# A nanobody CDR3 against a Hyphomicrobiales protein

The starting design was a 126-residue nanobody that lay against its target mainly through CDR3. The target was a Hyphomicrobiales protein annotated as "Hymidylate synthase", presumably thymidylate synthase. All structures and binding outcomes here were computed, and none was measured.

Target sequence: MDWNPSDHDRVVATGEAVACEFGAGLALLHLKSNVYYSLNGVGAFIWEQIQEPRSILDIRSAVLARYNVDAERCKADVEGLLKGLTEAGLARLHREELV

Starting nanobody: QVQLVESGGGLVQAGGSLRLSCAASGNIHKIYSMGWYRQTPGSQRELVATIRYYDGNFAGNTNYVDSVKGRFTISGDNAKNTVYLQMSSLKPEDTAVYYCNLLDPLAGGFLSKVYWGQGTQVTVSS

The two are predicted to dock like this:
Amino acid sequence: MDWNPSDHDRVVATGEAVACEFGAGLALLHLKSNVYYSLNGVGAFIWEQIQEPRSILDIRSAVLARYNVDAERCKADVEGLLKGLTEAGLARLHREELV
Amino acid sequence: QVQLVESGGGLVQAGGSLRLSCAASGNIHKIYSMGWYRQTPGSQRELVATIRYYDGNFAGNTNYVDSVKGRFTISGDNAKNTVYLQMSSLKPEDTAVYYCNLLDPLAGGFLSKVYWGQGTQVTVSS
């Protein structure tokens, strides 16, 4: 598995899905594949963070500021969600060039 | 892939009862939850009831929209991968197409792939 982002890498929604409110979260339809997805409340919050390009560090900081959760657990959950979104074609990862 | 087949819809008098069934089959990877939703023409699909699935079992963690509490009951049959919606004290405003769904978790409980059934019509006459 080659998913190994750095804190500086940026993630953005691909704009290829339509979203609507769905309980405490969101329902997404990926237009290209015609596949339905759902996000829970925390997932929906992260989805809102990536409607503009955001670094993984900034996404994680936003979650920590909004929710009283352990930082290590937050890192694993945020990265797991971003990986899932990218694999589903709902988000795109842009690797930051290291100097 | 995964198929969901709803049954049990039909025409019923106000105050009557109806039981919907949704059988899940095919190459089921995982189940986070199953649920019932309904839709009338010109409206968005509305949650009716959900039931969580844990460790091979439909657990008792259920959720209902306020308008059906005390009248509708969701339940599951683990042996058949089937969920039911027992509808009692039906009202004309319960008239809708009822859809079953299944959430297959992709990233814990944060992101799921959603499978939908074809829907079954429920019509409640006054």

Numbering runs sequentially along each chain, and every position above 100 belongs to the binder. CDR3 ran alongside a target strand, with backbone hydrogen bonds from V114 to target Y36, S112 to target S38, and F110 to target N40 in the adjoining loop. G109 also bonded to N40. F110 lay against target N40, V42, D77 and L81, while L111 sat between the strand (Y37, L39) and a helix (L81, G84, L85).

Around these, L106 touched target Y37, A107 touched target L81, and K113 rested on target V35 and Y37. From the binder's framework, Y37 met target F22 and W116 met target Y36. Each mutant was built from and compared with the parent, the best design up to that point.

## Position 110 and the target's N40 loop

F110G with S112A was predicted to impair binding. Both positions kept their backbone hydrogen bonds, but glycine gave up all of the ring's packing, and the bond from G109 to target N40 disappeared. Backbone pairing probably could not make up for the uncovered nonpolar surface.

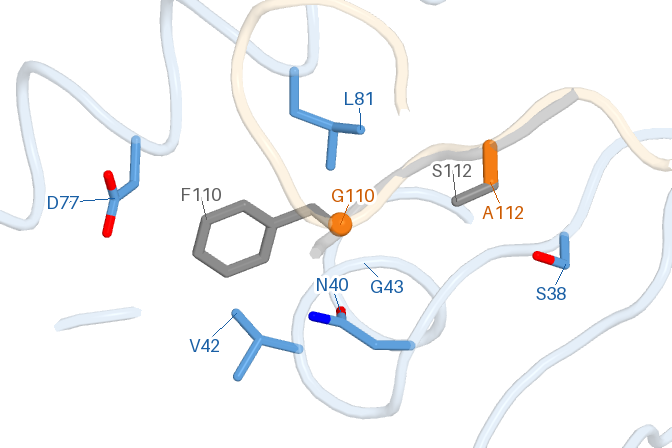
F110G and S112A near target S38, N40, V42, D77 and L81, with old side chains gray, new ones orange and target residues blue. The close-ups each come from a single predicted structure, whose polar contacts are dashed; a bond that most other predictions lack is treated as absent in the text.

With N101S, L106E, F110E and S112T, predicted affinity fell sharply, and the model could not place the binder reliably. N101 had made no steady contact, but the two glutamates replaced hydrophobic side chains that had lain on the target. A negative charge at 110, beside target D77, was one plausible cause.

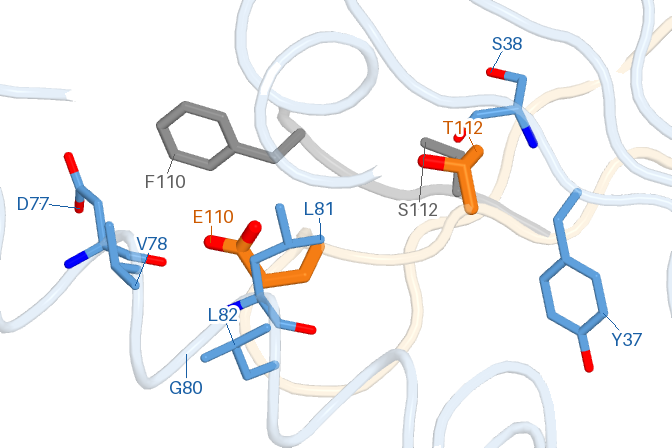
F110E and S112T laid onto the parent's pose, near target Y37, S38, D77 and L81.

The F110K, V114T mutant was far less likely to bind, by the model. It had no dependable pose. Lysine might have been expected to complement target D77, but it also brought charge toward L81 and V42, while threonine put a hydroxyl where valine had met target Y36 and Y37. Either could have spoiled a nonpolar contact.

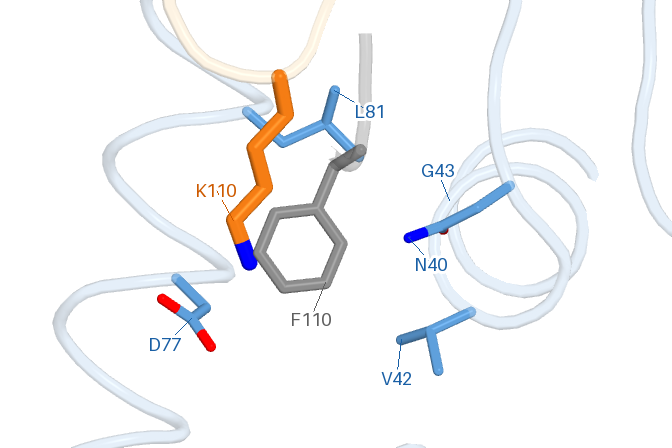
F110K beside target N40, V42, D77 and L81.

F110Y with K113P greatly reduced predicted binding and left the pose uncertain. Tyrosine added only a hydroxyl to the ring. Proline removed the side chain that had rested on target V35 and Y37, and it constrained the backbone between two paired residues. Distortion of the strand seemed a reasonable explanation, though the tyrosine was never tested separately.

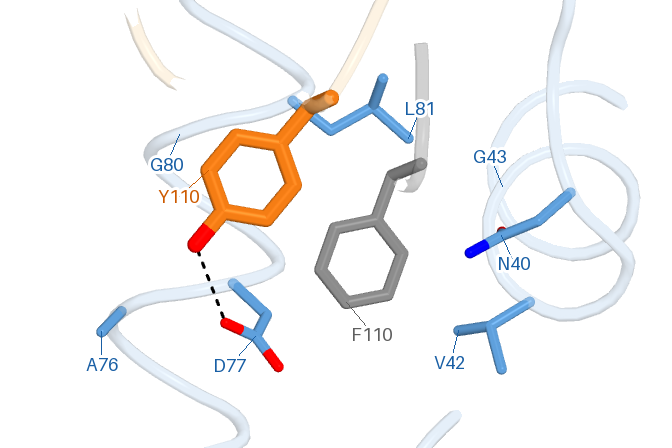
F110Y among target N40, V42, D77, G80 and L81.

## Positions 109 to 112 and the helix face

Together, G109P, L111V, S112L and K113Q were expected to hurt badly. No trustworthy complex emerged. G109 had bonded to target N40, and proline would have stiffened that part of the loop, while valine shortened the side chain that bridged the target's strand and helix. The effects could not be separated from those at 112 and 113.

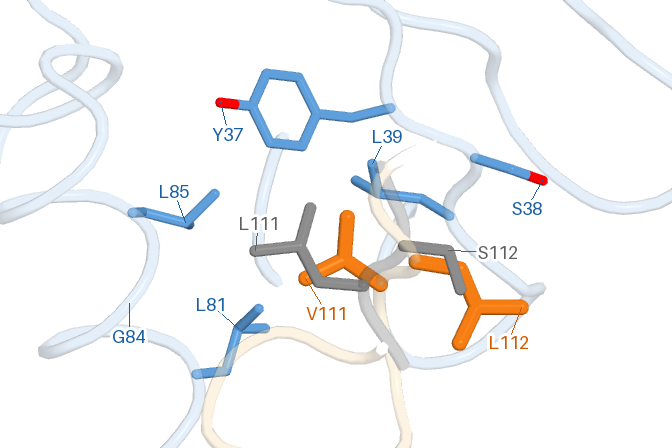
L111V and S112L near target Y37, S38, L39, L81 and L85.

Predicted binding was essentially unchanged by G109T and F110I, so the parent was retained. T109 kept the backbone bond to target N40. I110 no longer reached target V42, but it held its own backbone bond and still lay against N40, D77 and L81. This suggested that position 110 did not need an aromatic ring.

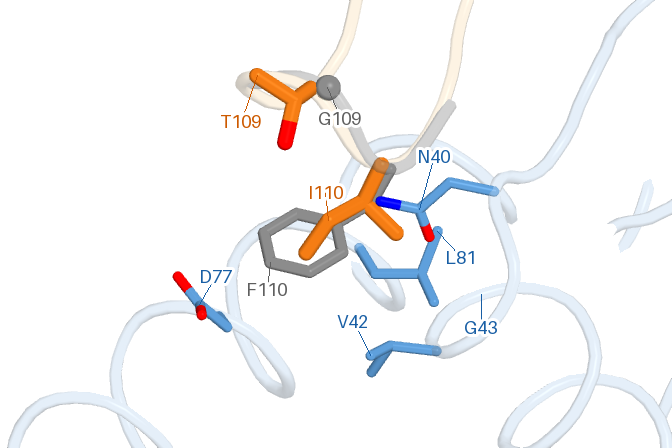
F110I and G109T beside target N40, V42, D77 and L81.

Predicted affinity fell with F110L, L111I, S112N and V114I. L110 still touched target D77 and L81, but both 109 and 110 lost their bonds to N40, and I111 lost contact with target G84. N112 and I114 preserved the strand pairing, and I114 newly reached target F22. Loosening at N40 may have outweighed that gain.

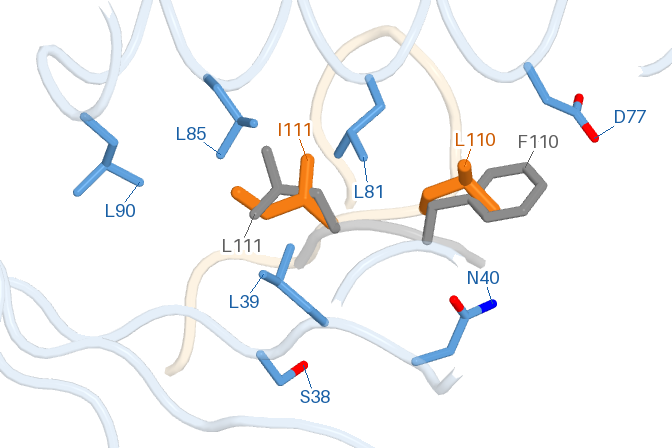
F110L and L111I near target L39, N40, D77, L81 and L85.

## The strand along target V35 to S38

S112T with K113T was predicted to impair binding severely, and the model settled on no convincing arrangement. Threonine generally suits strands, so backbone preference did not explain this. It may have been too short to cover target V35 and Y37 as K113 had, or its branch may have fitted poorly opposite target S38.

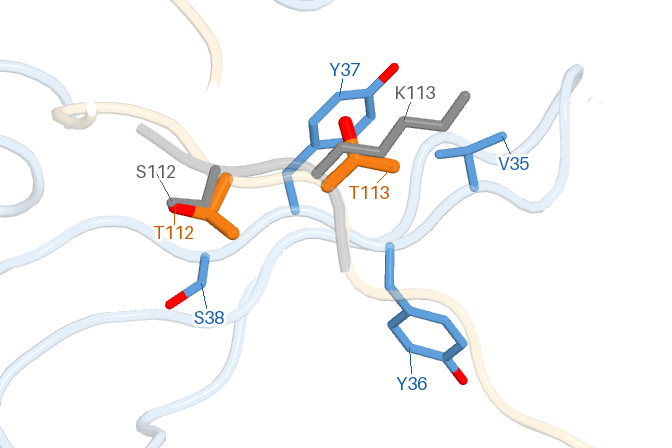
S112T and K113T along target V35, Y36, Y37 and S38.

F110S and K113F made binding much less likely, by the model. The pose was again unreliable. Serine offered little to replace the ring against target V42 and L81, and phenylalanine put a rigid group where a flexible lysine had lain. An aromatic at 113 evidently did not compensate, and may have added to the problem.

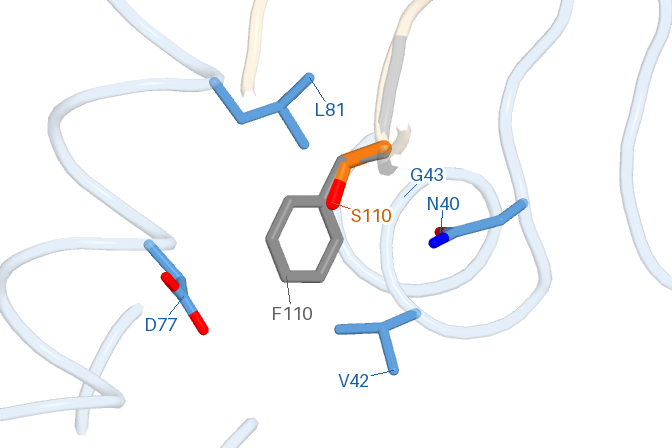
F110S near target N40, V42, D77 and L81.

Predicted binding improved with K113R and V114M, and this mutant became the parent. R113 lay on target V35 and Y37 as lysine had. M114 kept the backbone bond to target Y36 and the contacts with Y36, Y37 and S38, and it extended to F22 and A27. Its longer, flexible hydrophobic chain probably covered that patch better, although arginine could also have contributed.

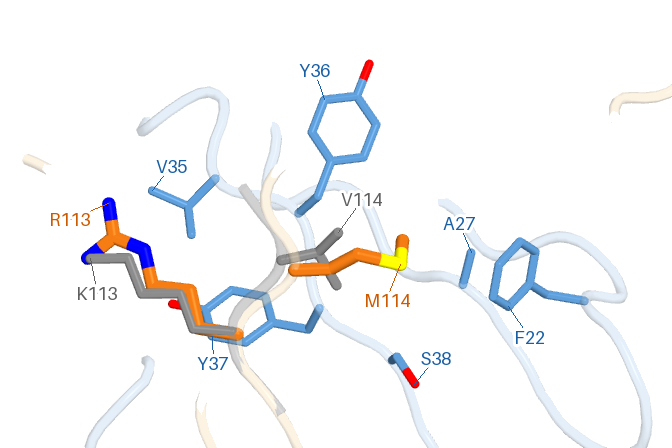
V114M and K113R against target F22, A27, V35, Y36, Y37 and S38.

## The CDR3 loop around target S38 and D77

Predicted affinity rose with P105E, L106I, F110I and S112N, all of which were carried into the next parent. N112 added a hydrogen bond to target S38 on top of the backbone pairing. I110 exchanged contact with target V42 for contact with N40, keeping D77, L81 and its backbone bond. I106 stayed on target Y37, A107 drew back from target L81, and E105, like the proline, made no lasting contact. The added bond may have helped, but N112 had also appeared in a mutant with reduced predicted binding, so its value could have depended on its neighbours.

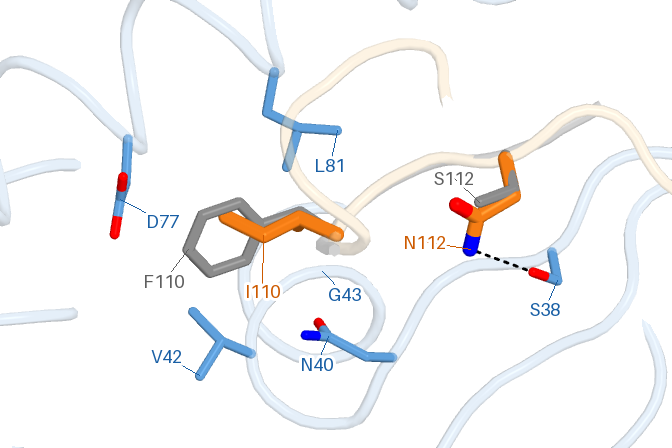
F110I and S112N beside target S38, N40, V42, D77 and L81.

The combination of N101R, I106V, G109R and I110V was expected to hurt. R109 formed a salt bridge with target D77 but also came close to the positive charge of target R73. V110 lost contact with D77, V106 added target G84, and position 101 still only grazed target F22. Further along, N112 lost its extra bond to target S38, and M114 and W116 slipped off target F22 and Y36, respectively. The salt bridge apparently did not offset the nearby like charge and the looser strand.

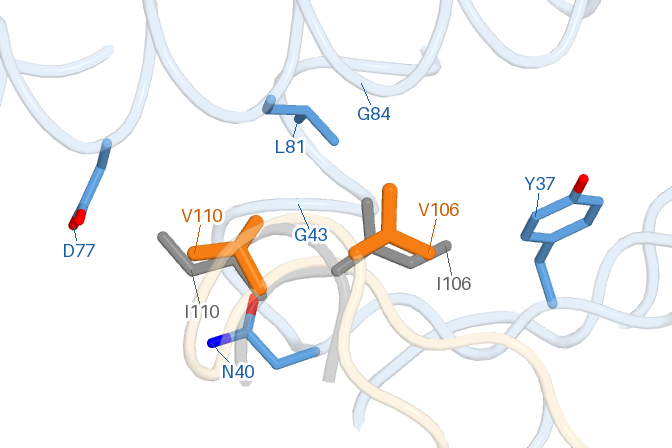
I110V and I106V near target Y37, N40, D77, L81 and G84.

## The backbone pairing and its flanking side chains

N112P with R113K caused a large drop in predicted binding, with no credible pose. Lysine at 113 had been compatible with the starting complex, which made proline the likelier cause. It has no backbone NH to donate and no side-chain amide, so it could not have reproduced the bonding between N112 and target S38.

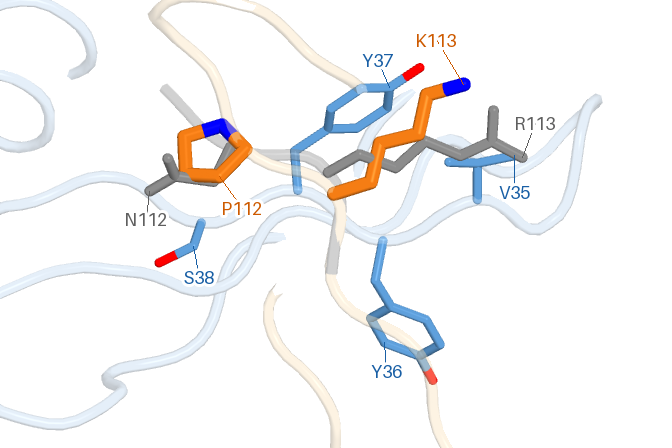
N112P and R113K along target V35, Y36, Y37 and S38.

The mutant with I106L, I110S, N112G and M114V was far less likely to bind, by the model. The backbone pairing survived, L106 still met target Y37, and G109 regained its bond to target N40. However, S110 lost the isoleucine's packing, G112 lost the extra bond to target S38, and V114 fell short of target F22 and A27. W116 also left F22. As with F110G, backbone bonds seemed insufficient without the side chains around them.

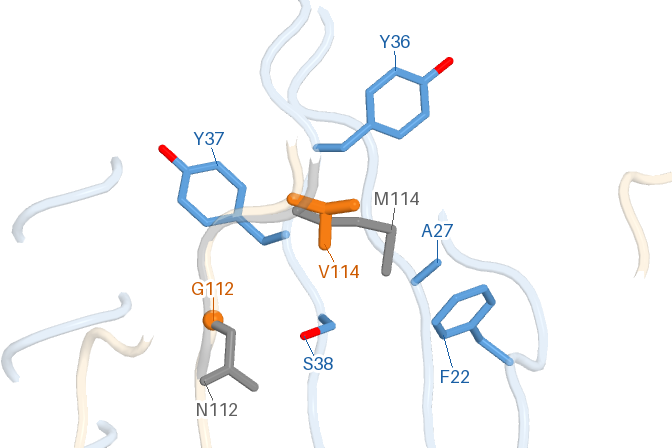
M114V and N112G near target F22, A27, Y36, Y37 and S38.

I110F, L111W, N112L and R113F were predicted to impair binding greatly. The model found no reliable placement. Phenylalanine had fitted at 110 before, so suspicion fell on the other replacements. Tryptophan may have been too large for the leucine's site between target L39 and L85, L112 had no polar side chain for target S38, and F113 replaced the flexible chain on target V35.

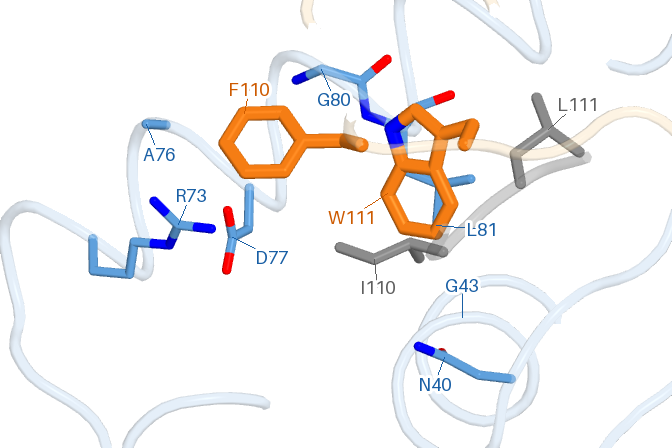
L111W and I110F near target N40, D77, G80 and L81.

## The loop against target G80 and L81

Predicted affinity fell steeply with A107M and N112T, and the pose became uncertain. A107 had only brushed target G80 and L81, where methionine may have lacked room. Threonine replaced the amide at target S38. Every mutant carrying T112 lacked a dependable pose, which cast suspicion on it, though it never appeared alone.

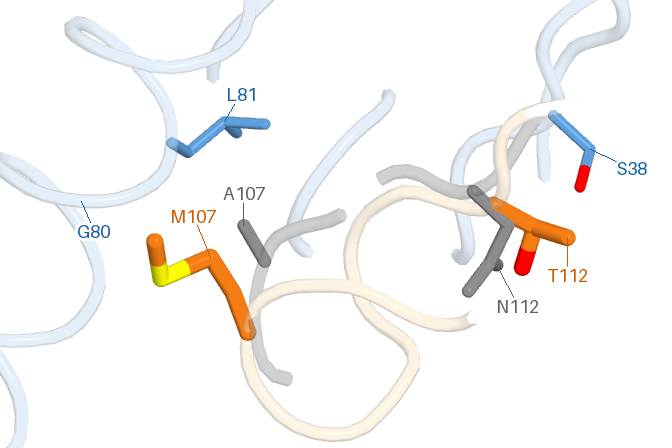
N112T and A107M beside target S38, G80 and L81.

I106L, G109P, I110D and L111V together greatly reduced predicted binding. L106 stayed on target Y37, and P109 grazed target N40 as glycine had. D110 kept its backbone bond but lost contact with target D77 and L81, plausibly because it was short, polar and charged like D77. V111 retained target L39, L81 and L85 but no longer reached Y37 or G84, and N112 lost its extra bond to target S38.

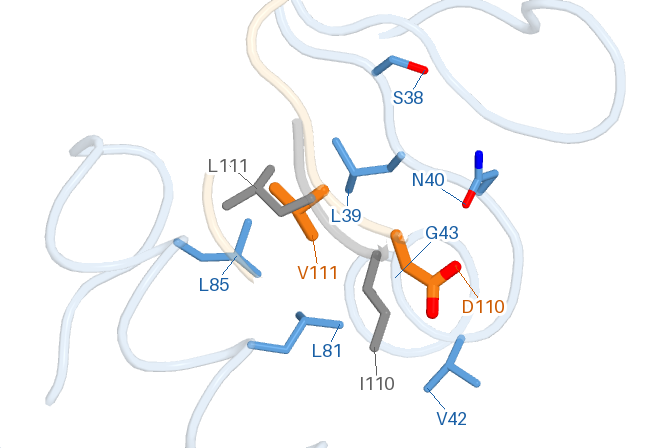
L111V and I110D near target L39, N40, L81 and L85.

L103A, I110T, N112G and R113Y were expected to hurt substantially, and no well-defined complex was obtained. The parent's L103 and N112 had both contacted target S38, and both were trimmed back. Threonine made position 110 more polar, while tyrosine replaced the arginine on target V35. Any of these could have contributed.

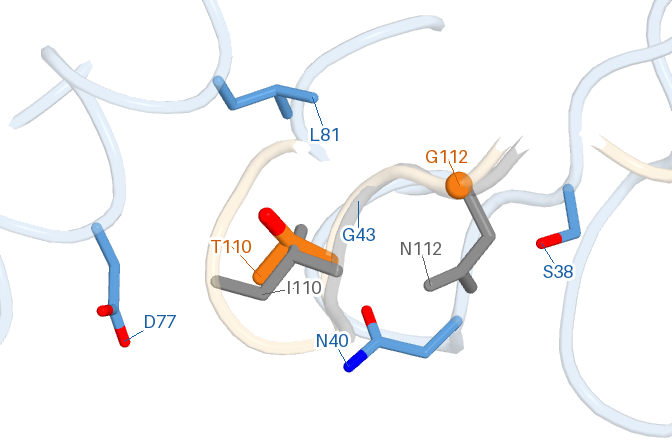
I110T and N112G near target S38, N40, D77 and L81.

## What the target wants from a binder

The best design carried P105E, L106I, F110I, S112N, K113R and V114M. Its predicted binding was greatly improved over the start, and its interface was modelled with confidence.

Final nanobody: QVQLVESGGGLVQAGGSLRLSCAASGNIHKIYSMGWYRQTPGSQRELVATIRYYDGNFAGNTNYVDSVKGRFTISGDNAKNTVYLQMSSLKPEDTAVYYCNLLDEIAGGILNRMYWGQGTQVTVSS

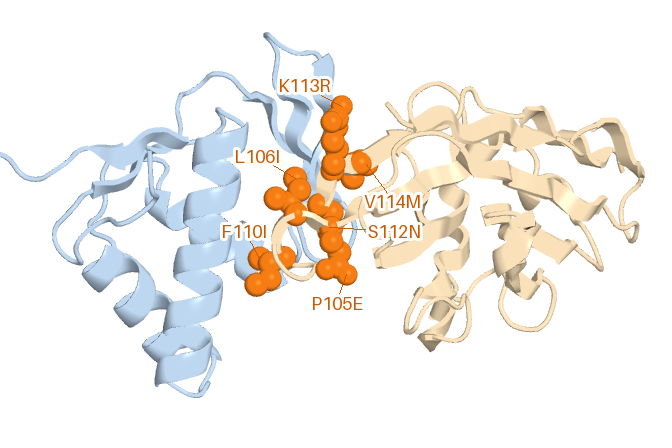
The whole final complex, with the target pale blue, the binder pale orange and side chains that differ from the start as orange spheres.

The predictions favored a CDR3 whose backbone at 110, 112 and 114 paired with target N40, S38 and Y36, supported by well-fitting side chains. Position 110 did best with isoleucine or phenylalanine against target D77 and L81. At 111, leucine spanned target Y37, L39, L81, G84 and L85, and every mutant that replaced it fared worse.

Along the strand, the favored set was asparagine at 112 for target S38, a long basic residue at 113 over target V35, and methionine at 114 reaching target F22 and A27. Hydrophobic residues at 103 and 106, with framework Y37 and W116, lined the edges.

The predictions argued against tiny, polar or charged residues at 110, a shorter or much bulkier side chain at 111, proline in the paired strand, threonine at 112 and aromatics at 113. Because every mutant combined replacements, these preferences remained inferences from the overall pattern.